The starting design is an 80-residue helical minibinder, modelled against the cobalamin biosynthesis protein CbiX from Marinobacter.

Target sequence: MTQPHQIILLAHGSSDARWCETFEKLAEPTVESIENAAIAYMELAEPSLDTIVNRAKGQGVEQFTVVPLFLAAGRHLRKDVPAMIERLEAEHGVTIRLAEPIGKNPRLGLAIRDVVKEELERSEH

Starting binder sequence: MNEFLEALAYFLVGSFDNEELRRKLAEAFRKVFEKFSSSKVLKLLSIIAYLARVAESDDEDYIIRKGEKGIRLLEELASQ

The two are predicted to dock like this:
């Protein structure tokens, strides 16, 4: 019954529900196929990162990986997210690794290339 | 493929820590997607790339000024 690791897809959050719905739809393949994957928001939407960590800790999970769904490493990712992680580690006695933001993953560049190729093909025919 | 481009915009907007700028950017992107056509894809991607570099700055005044320029570019694209 022990779940050794929780994956957290971290987004900023938005007061516009349509943006959260778009993110959640994009994340469905991950959340549906990976049992210990969950979505969290920094603010403006639920659940928060704190909520997910607290919930998983209550289920015996002590190892976490946060995958930031950000295109750029802005000041939030460079300062606020690391500070938030340190606080949560201390508060709950857990280990939380911060992965590179998805914007730094070369696979995203390949997806962008494919979209551009598709659009160029449409404009020719 | 609007879903992929919308996800990029969402990931980009979330990269900014200024709440007012995020709200204005989100609204501007929404306008682009309301009347989206394949002819706008390359320009949209160029604006996203520009804003991604803006978000990585350490200078908040710069981020706000250049972020607002990005908003104007998105609004111009939406009006086409």
């Amino acid at each position: 019954m022990t779940q050794p690791h929780q994956i957290i897809l971290l987004a900023h959050g938005s007061s516009d529900a349509r943006w959260c719905e778009t993110f959640e739809k994009l994340a469905e393949p991950t959340v549906e196929s990976i049992e210990n994957a969950a979505i969290a928001y920094m603010e403006l939407a639920e659940p928060s990162l704190d909520t997910i960590v607290n919930r998983a800790k209550g289920q015996g999970v002590e190892q976490f990986t946060v995958v930031p769904l950000f295109l750029a490493a802005g000041r939030h990712l460079r300062k606020d997210v690391p500070a938030m992680i340190e606080r949560l580690e201390a508060e709950h006695g857990v280990t939380i690794r911060l992965a590179e933001p998805i914007g730094k993953n070369p696979r995203l560049g390949l997806a962008i290339r494919d979209v551009v190729k598709e659009e160029l093909e449409r404009s020719e025919h | 493929m609007n879903e992929f481009l919308e996800a990029l915009a969402y990931f980009l907007v979330g990269s900014f820590d200024n709440e007012e700028l995020r709200r204005k950017l989100a609204e501007a992107f929404r306008k682009v997607f309301e009347k989206f056509s394949s002819s706008k894809v390359l320009k949209l991607l160029s604006i996203i790339a520009y804003l991604a570099r803006v978000a990585e700055s350490d200078d908040e005044d710069y981020i706000i000024r250049k972020g607002e320029k990005g908003i104007r570019l998105l609004e111009e694209l939406a009006s086409q």

The binder's first helix lays Phe4, Leu8, Tyr10 and Phe11 against a largely hydrophobic surface that includes the target's Trp19, Phe23, Leu71, Leu108 and Ile112. The binder's Asp17, Glu56, Asp58 and Glu60 pair with positive target side chains. Structures and effects on binding are all computed, with each verdict resting on a model's assessment of the interface and none on measurement. Every change is made to the binder, on the running best.

Problem. Ser38 and Ala55, both in helix 3, become Asn and Leu. The serine grazes target Glu119, and the alanine grazes target Ala72, Gly74, Arg75 and Arg78. Does this variant gain or lose affinity compared with the starting design?

Solution. It loses predicted affinity and is set aside. Asn38 hydrogen-bonds to target Glu119 and Leu55 rests on target Ala72, but elsewhere a salt bridge to target Arg75 and some packing on target Trp19 disappear. Either change could be responsible.

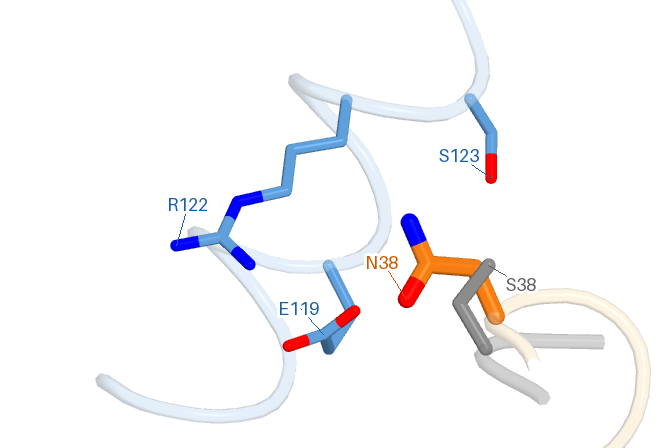
Ser38 to Asn beside target Glu119, Arg122 and Ser123, with the old side chain gray, the new one orange and target residues blue. Only one of the repeated predictions is pictured each time, with dashes for its possible hydrogen bonds; the discussion ignores those that don't recur across predictions.

Problem. Phe11, in helix 1, nestles among target Phe23, Leu69, Phe70, Leu71 and Ile102 and shares a backbone hydrogen bond with Leu71. Is Phe11 to Met harmful or helpful?

Solution. Helpful, the model suggests, and Met11 enters the running best. It keeps the hydrogen bond and all those partners except Ile102. A flexible hydrophobic chain may settle into this pocket more easily than a rigid ring.

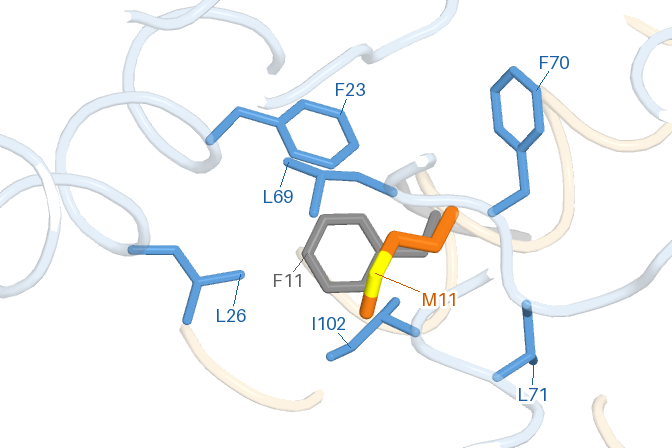
Phe11 to Met among target Phe23, Leu69, Phe70, Leu71 and Ile102.

Problem. Tyr10, in helix 1, lies against target Trp19 and Phe23, while the backbone of loop residue Ser57 hydrogen-bonds to target Arg78. Do Tyr10 to Phe and Ser57 to Gln strengthen or weaken the complex?

Solution. They are predicted to do neither, so the running best stands. Phe10 keeps both aromatic partners and adds target Ala11, while Gln57 loses the hydrogen bond. The tyrosine hydroxyl looks dispensable, though the changes could offset each other.

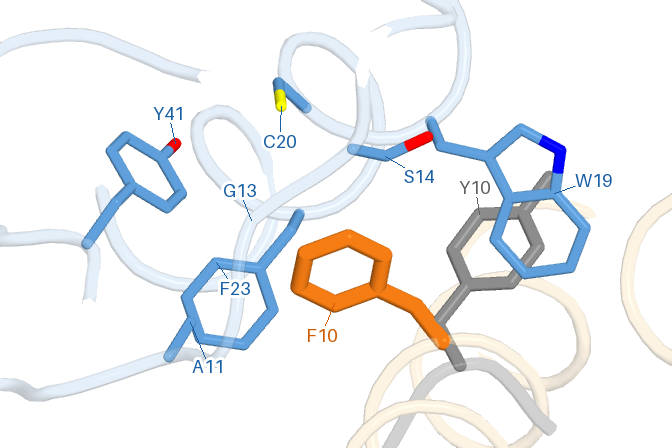
Tyr10 to Phe near target Ala11, Trp19 and Phe23.

Problem. Arg30, in helix 2, forms a salt bridge with target Asp16 but also leans on the like-charged target Arg18. Would Arg30 to Lys help or hurt?

Solution. Neither, really, by prediction, and Arg30 stays. The lysine finds no lasting partner, so perhaps a lost attraction and a lost repulsion cancel.

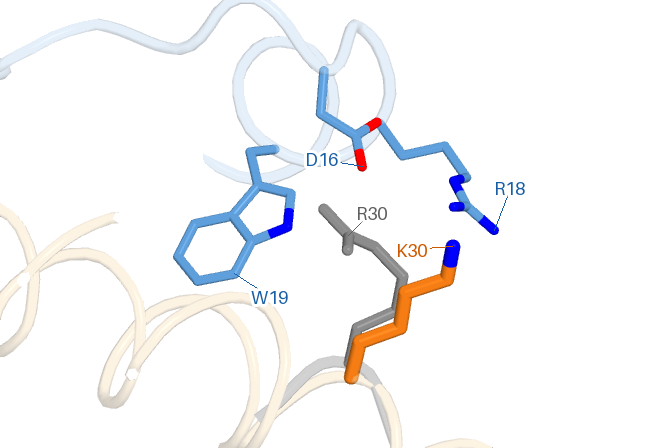
Arg30 to Lys near target Asp16, Arg18 and Trp19.

Problem. Ala26, in helix 2, just reaches target Trp19, and Ala55 skims the target around Ala72 and Gly74. With Ala26 to Leu and Ala55 to Thr, would the binder hold on more firmly?

Solution. No, less firmly in the model, and both alanines remain. Leu26 packs against Trp19 and Thr55 still makes only glancing contact, while binder Glu56 loses its hydrogen bond to the backbone of target Ala73. Both variants that enlarge Ala55 fare worse, hinting at limited room, but neither isolates that change.

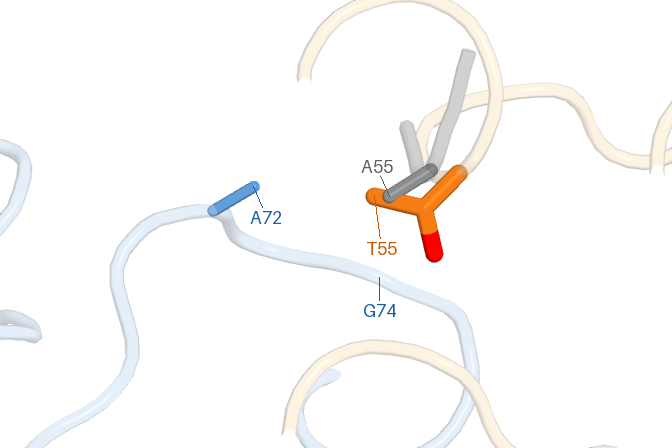
Ala55 to Thr beside target Ala72 and Gly74.

Problem. Met11 sits in the pocket lined by target Phe23, Leu69, Phe70 and Leu71. Does the Met11 to Ile variant gain or lose affinity?

Solution. It loses computed affinity, so Met11 stays. Isoleucine keeps the backbone hydrogen bond but no longer packs against Phe23 or Phe70, and some polar contacts elsewhere vanish. Shorter and branched near the backbone, it probably lacks the reach of methionine or phenylalanine.

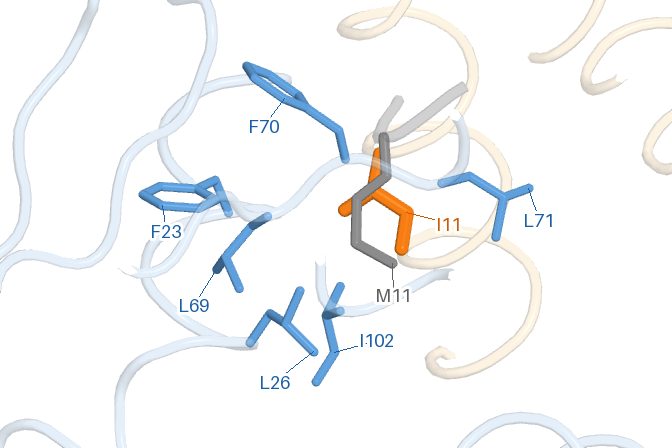
Met11 to Ile among target Phe23, Leu69, Phe70 and Leu71.

Problem. Leu42, in helix 3, rests on target Val116. Is Leu42 to Arg harmful or helpful?

Solution. Neither, according to the prediction, and Leu42 remains. The arginine brushes target Leu120 while binder Val41 takes up contact with Val116, which may make up for the missing leucine.

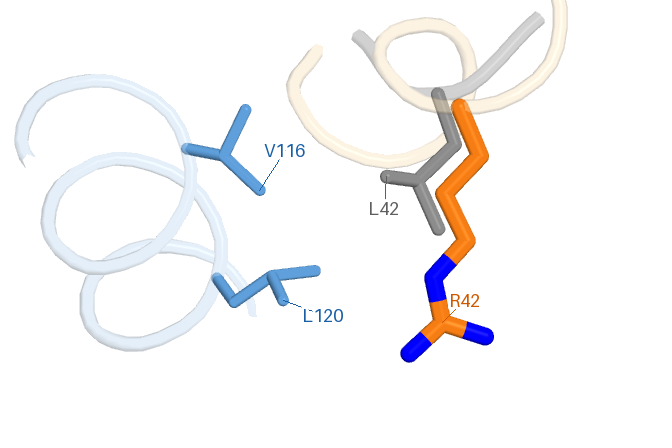
Leu42 to Arg near target Val116 and Leu120.

Problem. In helix 1, Leu5 has no consistent target contact and Glu6 only grazes target Thr22. Do Leu5 to Gly and Glu6 to Ile strengthen or weaken the complex?

Solution. Its modelled strength is about the same, and neither change is kept. Ile6 packs against Thr22, but binder Phe4 loses touch with target Leu108, possibly an even trade.

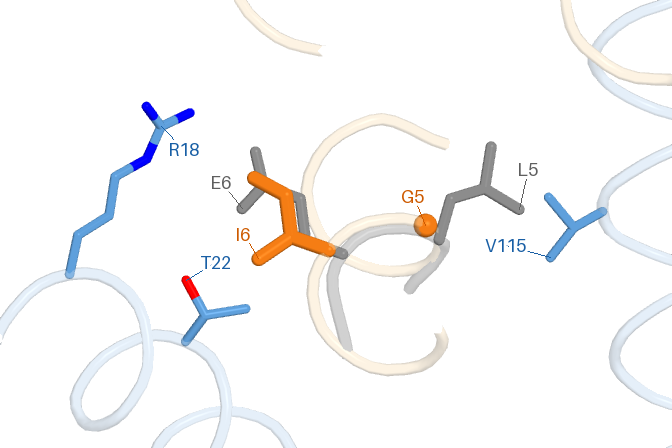
Leu5 to Gly and Glu6 to Ile, with target Arg18, Thr22 and Val115.

Problem. The ring of Tyr10 lies against target Trp19 and Phe23. Would Tyr10 to Lys help or hurt the interaction?

Solution. It is predicted to help, and Lys10 joins the running best. Lysine keeps both aromatic partners and adds packing and a hydrogen bond with target Thr22, although salt bridges to target Lys25 and Asp16 lapse elsewhere. Its long hydrocarbon stem plausibly stands in for the ring while its amine supplies a polar link.

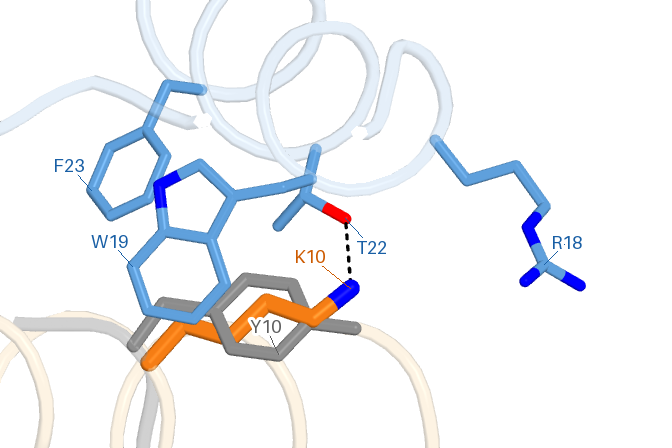
Tyr10 to Lys beside target Trp19, Thr22 and Phe23.

Problem. Glu60, in helix 4, makes a salt bridge with target Arg75. Given Glu60 to Asp, would the binder grip more firmly?

Solution. No, the expected grip is much as before, and Glu60 stays. The shorter acid makes the same bridge, suggesting that exact length matters little here.

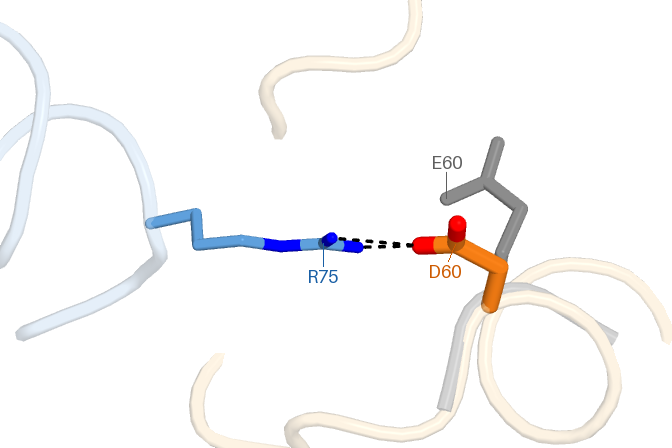
Glu60 to Asp beside target Arg75.

Problem. Asp17, in the loop after helix 1, touches target Arg75 and His76 and forms a salt bridge with the arginine. Does the Asp17 to Gln variant gain or lose affinity?

Solution. Neither; predicted affinity is conserved, and the running best is unchanged. Gln17 packs against Arg75 and hydrogen-bonds to both it and target Asp80. Neutral hydrogen bonds seem able to replace the charge pair.

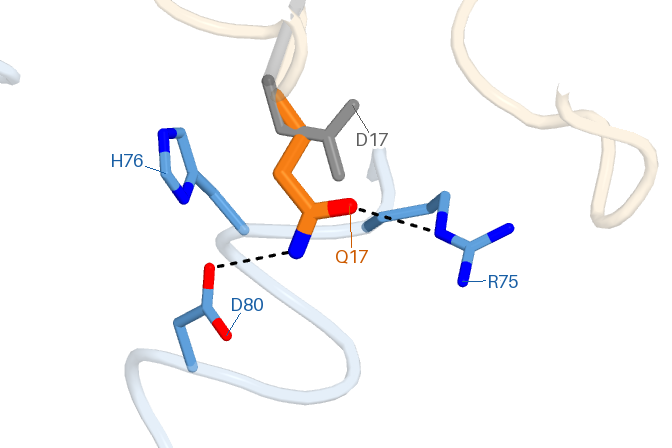
Asp17 to Gln near target Arg75, His76 and Asp80.

Problem. Glu56, at the end of helix 3, packs against target Ala72 and Ala73, hydrogen-bonds to the Ala73 backbone and forms a salt bridge with target Lys104. Its own backbone bonds to target Arg78. Is Glu56 to Asp harmful or helpful?

Solution. Harmful, as modelled, so Glu56 remains. Asp56 bonds to the target backbone at Ala73 and Gly74 and keeps the Arg78 link, but gives up the packing and the salt bridge. Glutamate's extra methylene probably provides the necessary reach.

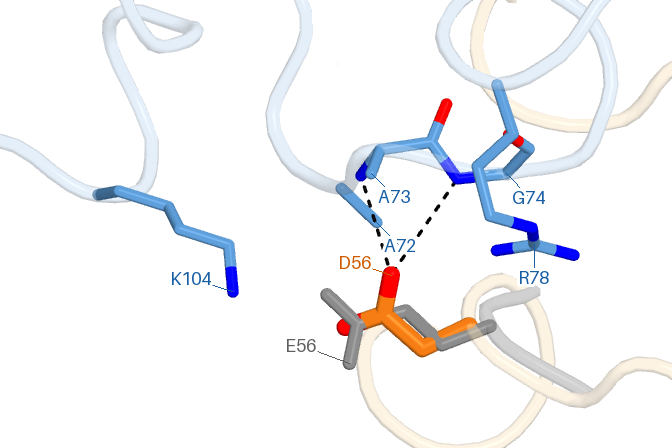
Glu56 to Asp with target Ala72, Ala73, Gly74, Arg78 and Lys104.

Problem. Asp17 still pairs its charge with target Arg75 and touches target His76. Does Asp17 to Leu strengthen or weaken the complex?

Solution. It weakens the predicted complex and is dropped. Leucine touches both residues, but its side chain offers neither a salt bridge nor a hydrogen bond. Since glutamine is tolerated, the likely cost is lost polarity more than lost charge.

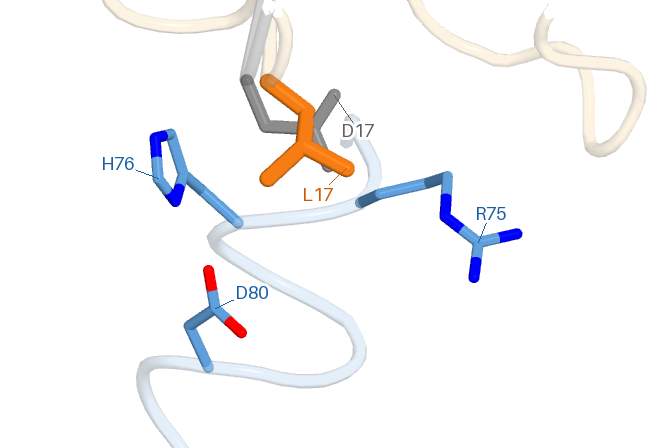
Asp17 to Leu near target Arg75, His76 and Asp80.

Problem. Ser15, in helix 1, sits against target Ala72 and hydrogen-bonds to the target backbone at Leu71 and Ala72. Would Ser15 to Ala help or hurt?

Solution. Neither, really, in the model, and Ser15 stays. Alanine keeps the packing without the hydrogen bonds. Those bonds may do little more than repay the cost of taking a hydroxyl out of water.

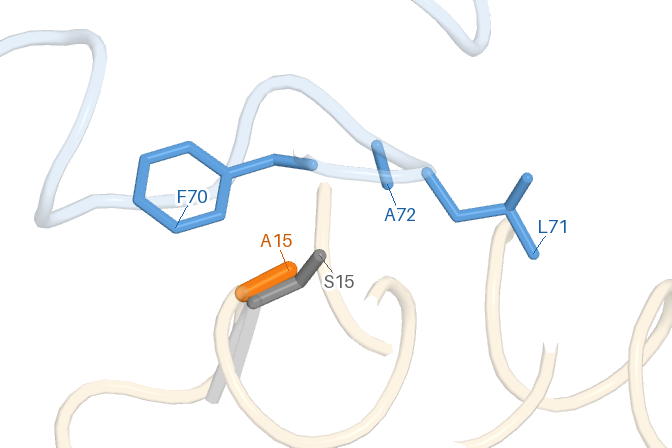
Ser15 to Ala beside target Phe70, Leu71 and Ala72.

Problem. Ala7, in helix 1, makes faint contact with target Thr22. With Ala7 to Gln, would the binder hold on more firmly?

Solution. No, about as firmly by prediction, so Ala7 remains. Glutamine packs against target Thr22 and Leu26, and the contacts do not explain why this brings no gain.

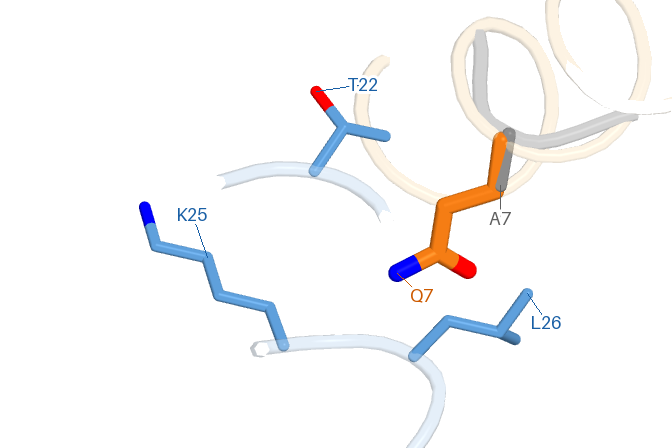
Ala7 to Gln near target Thr22, Lys25 and Leu26.

Problem. Ser38 now rests against target Glu119. Does the Ser38 to His variant gain or lose affinity?

Solution. Neither; computed affinity holds level, and Ser38 is retained. Histidine hydrogen-bonds to target Glu119 and Arg122 and leans on the latter. Competition from water may limit what such bonds are worth.

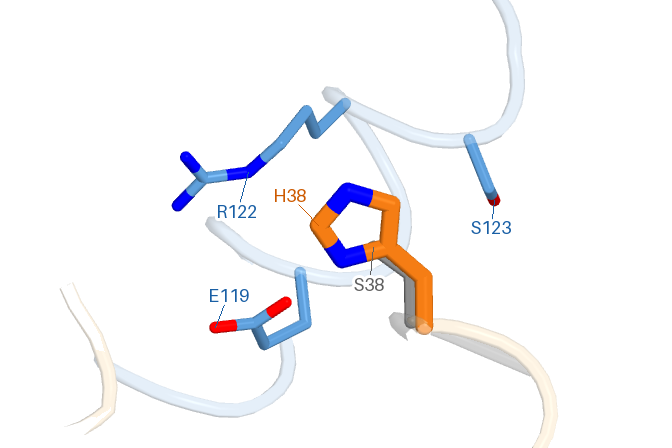
Ser38 to His beside target Glu119, Arg122 and Ser123.

Problem. Asp17 contacts target Arg75 and His76, with a salt bridge to the former, while Phe36, in the loop before helix 3, has no regular target partner. Are Asp17 to His and Phe36 to Tyr together harmful or helpful?

Solution. Helpful, the prediction says, and both enter the running best. His17 keeps the packing without the salt bridge, while Tyr36 rests on target Glu119 and hydrogen-bonds to it. The new hydroxyl is a tempting explanation, but neither change is tested alone.

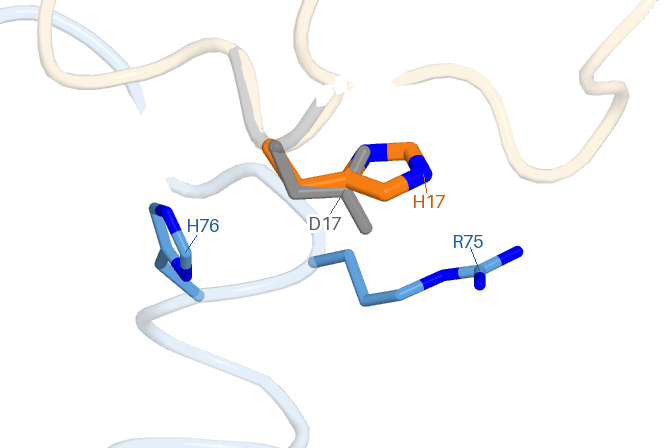
Asp17 to His beside target Arg75 and His76.

Problem. Leu8, in helix 1, fits against target Leu71, Leu108 and Ile112, and Ser15 bonds to the target backbone at Leu71 and Ala72. Do Leu8 to Tyr and Ser15 to Gln strengthen or weaken the complex?

Solution. They greatly weaken the modelled complex and are discarded. Tyr8 keeps the leucine's partners, and Gln15 keeps the hydrogen bonds while packing against target Phe70 and Leu71. However, binder Met11 loses its Phe70 contact and its backbone bond to Leu71, and binder Leu45 parts from target Ile112. Extra bulk at either position, or both, may lever helix 1 out of its seat.

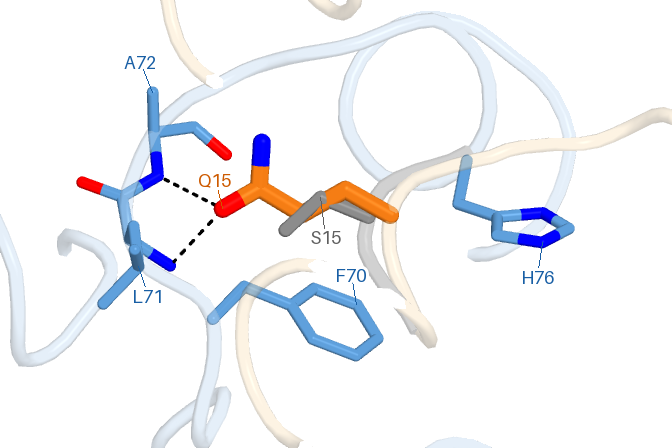
Ser15 to Gln near target Phe70, Leu71, Ala72 and His76.

Problem. Lys10 lies along target Trp19, Thr22 and Phe23, hydrogen-bonding to the threonine. Would Lys10 to Val help or hurt?

Solution. It is expected to hurt, so Lys10 stays. Valine touches Trp19 and Thr22 but loses the hydrogen bond, and neither it nor binder Met11 now packs against Phe23. Tyrosine, phenylalanine and lysine all reach that ring, so valine is probably too short.

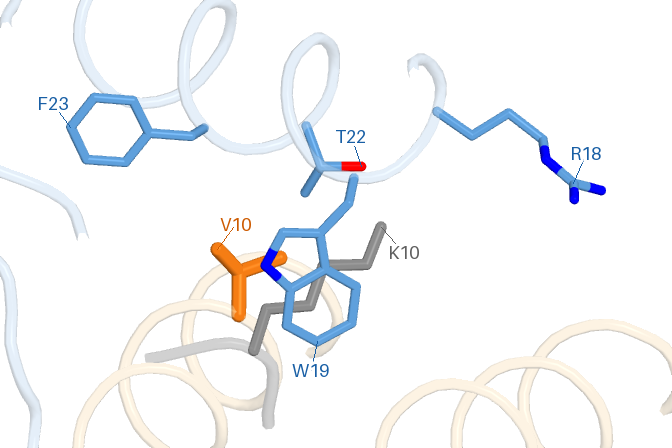
Lys10 to Val beside target Trp19, Thr22 and Phe23.

The best design overall carries Tyr10 to Lys, Phe11 to Met, Asp17 to His and Phe36 to Tyr. It is predicted to bind far better than the starting design, and its interface is modelled with confidence.

Final binder sequence: MNEFLEALAKMLVGSFHNEELRRKLAEAFRKVFEKYSSSKVLKLLSIIAYLARVAESDDEDYIIRKGEKGIRLLEELASQ

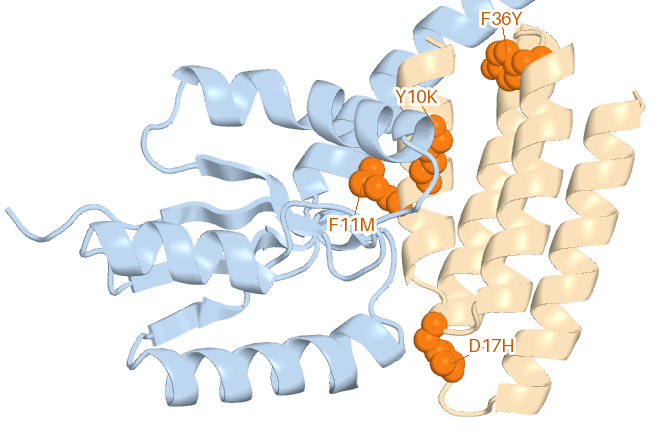
The whole final complex, with the target pale blue, the binder pale orange and side chains that differ from the start as orange spheres.

For this target, the predictions favor a binder whose first helix carries the hydrophobic contact, with Phe4 and Leu8 against target Leu108 and Ile112. Position 11 does best with flexible methionine, which reaches target Phe23 and Phe70 while its backbone bonds to target Leu71. Position 10 does best with lysine, long enough to meet target Phe23 and able to hydrogen-bond to target Thr22.

Around that core, they favor glutamate at binder position 56, spanning to target Lys104, and a polar residue at position 17, beside target Arg75 and His76. Tyr36, facing target Glu119, is favored in combination with His17. Binder positions 7, 30, 42 and 60 tolerate the alternatives tried, and added contacts alone do not ensure a predicted gain.

The predictions argue against valine at binder position 10, isoleucine at 11, leucine at 17 and aspartate at 56. On the less direct evidence of paired changes, they also discourage enlarging Ala55 and, most strongly, adding bulk at positions 8 and 15 together.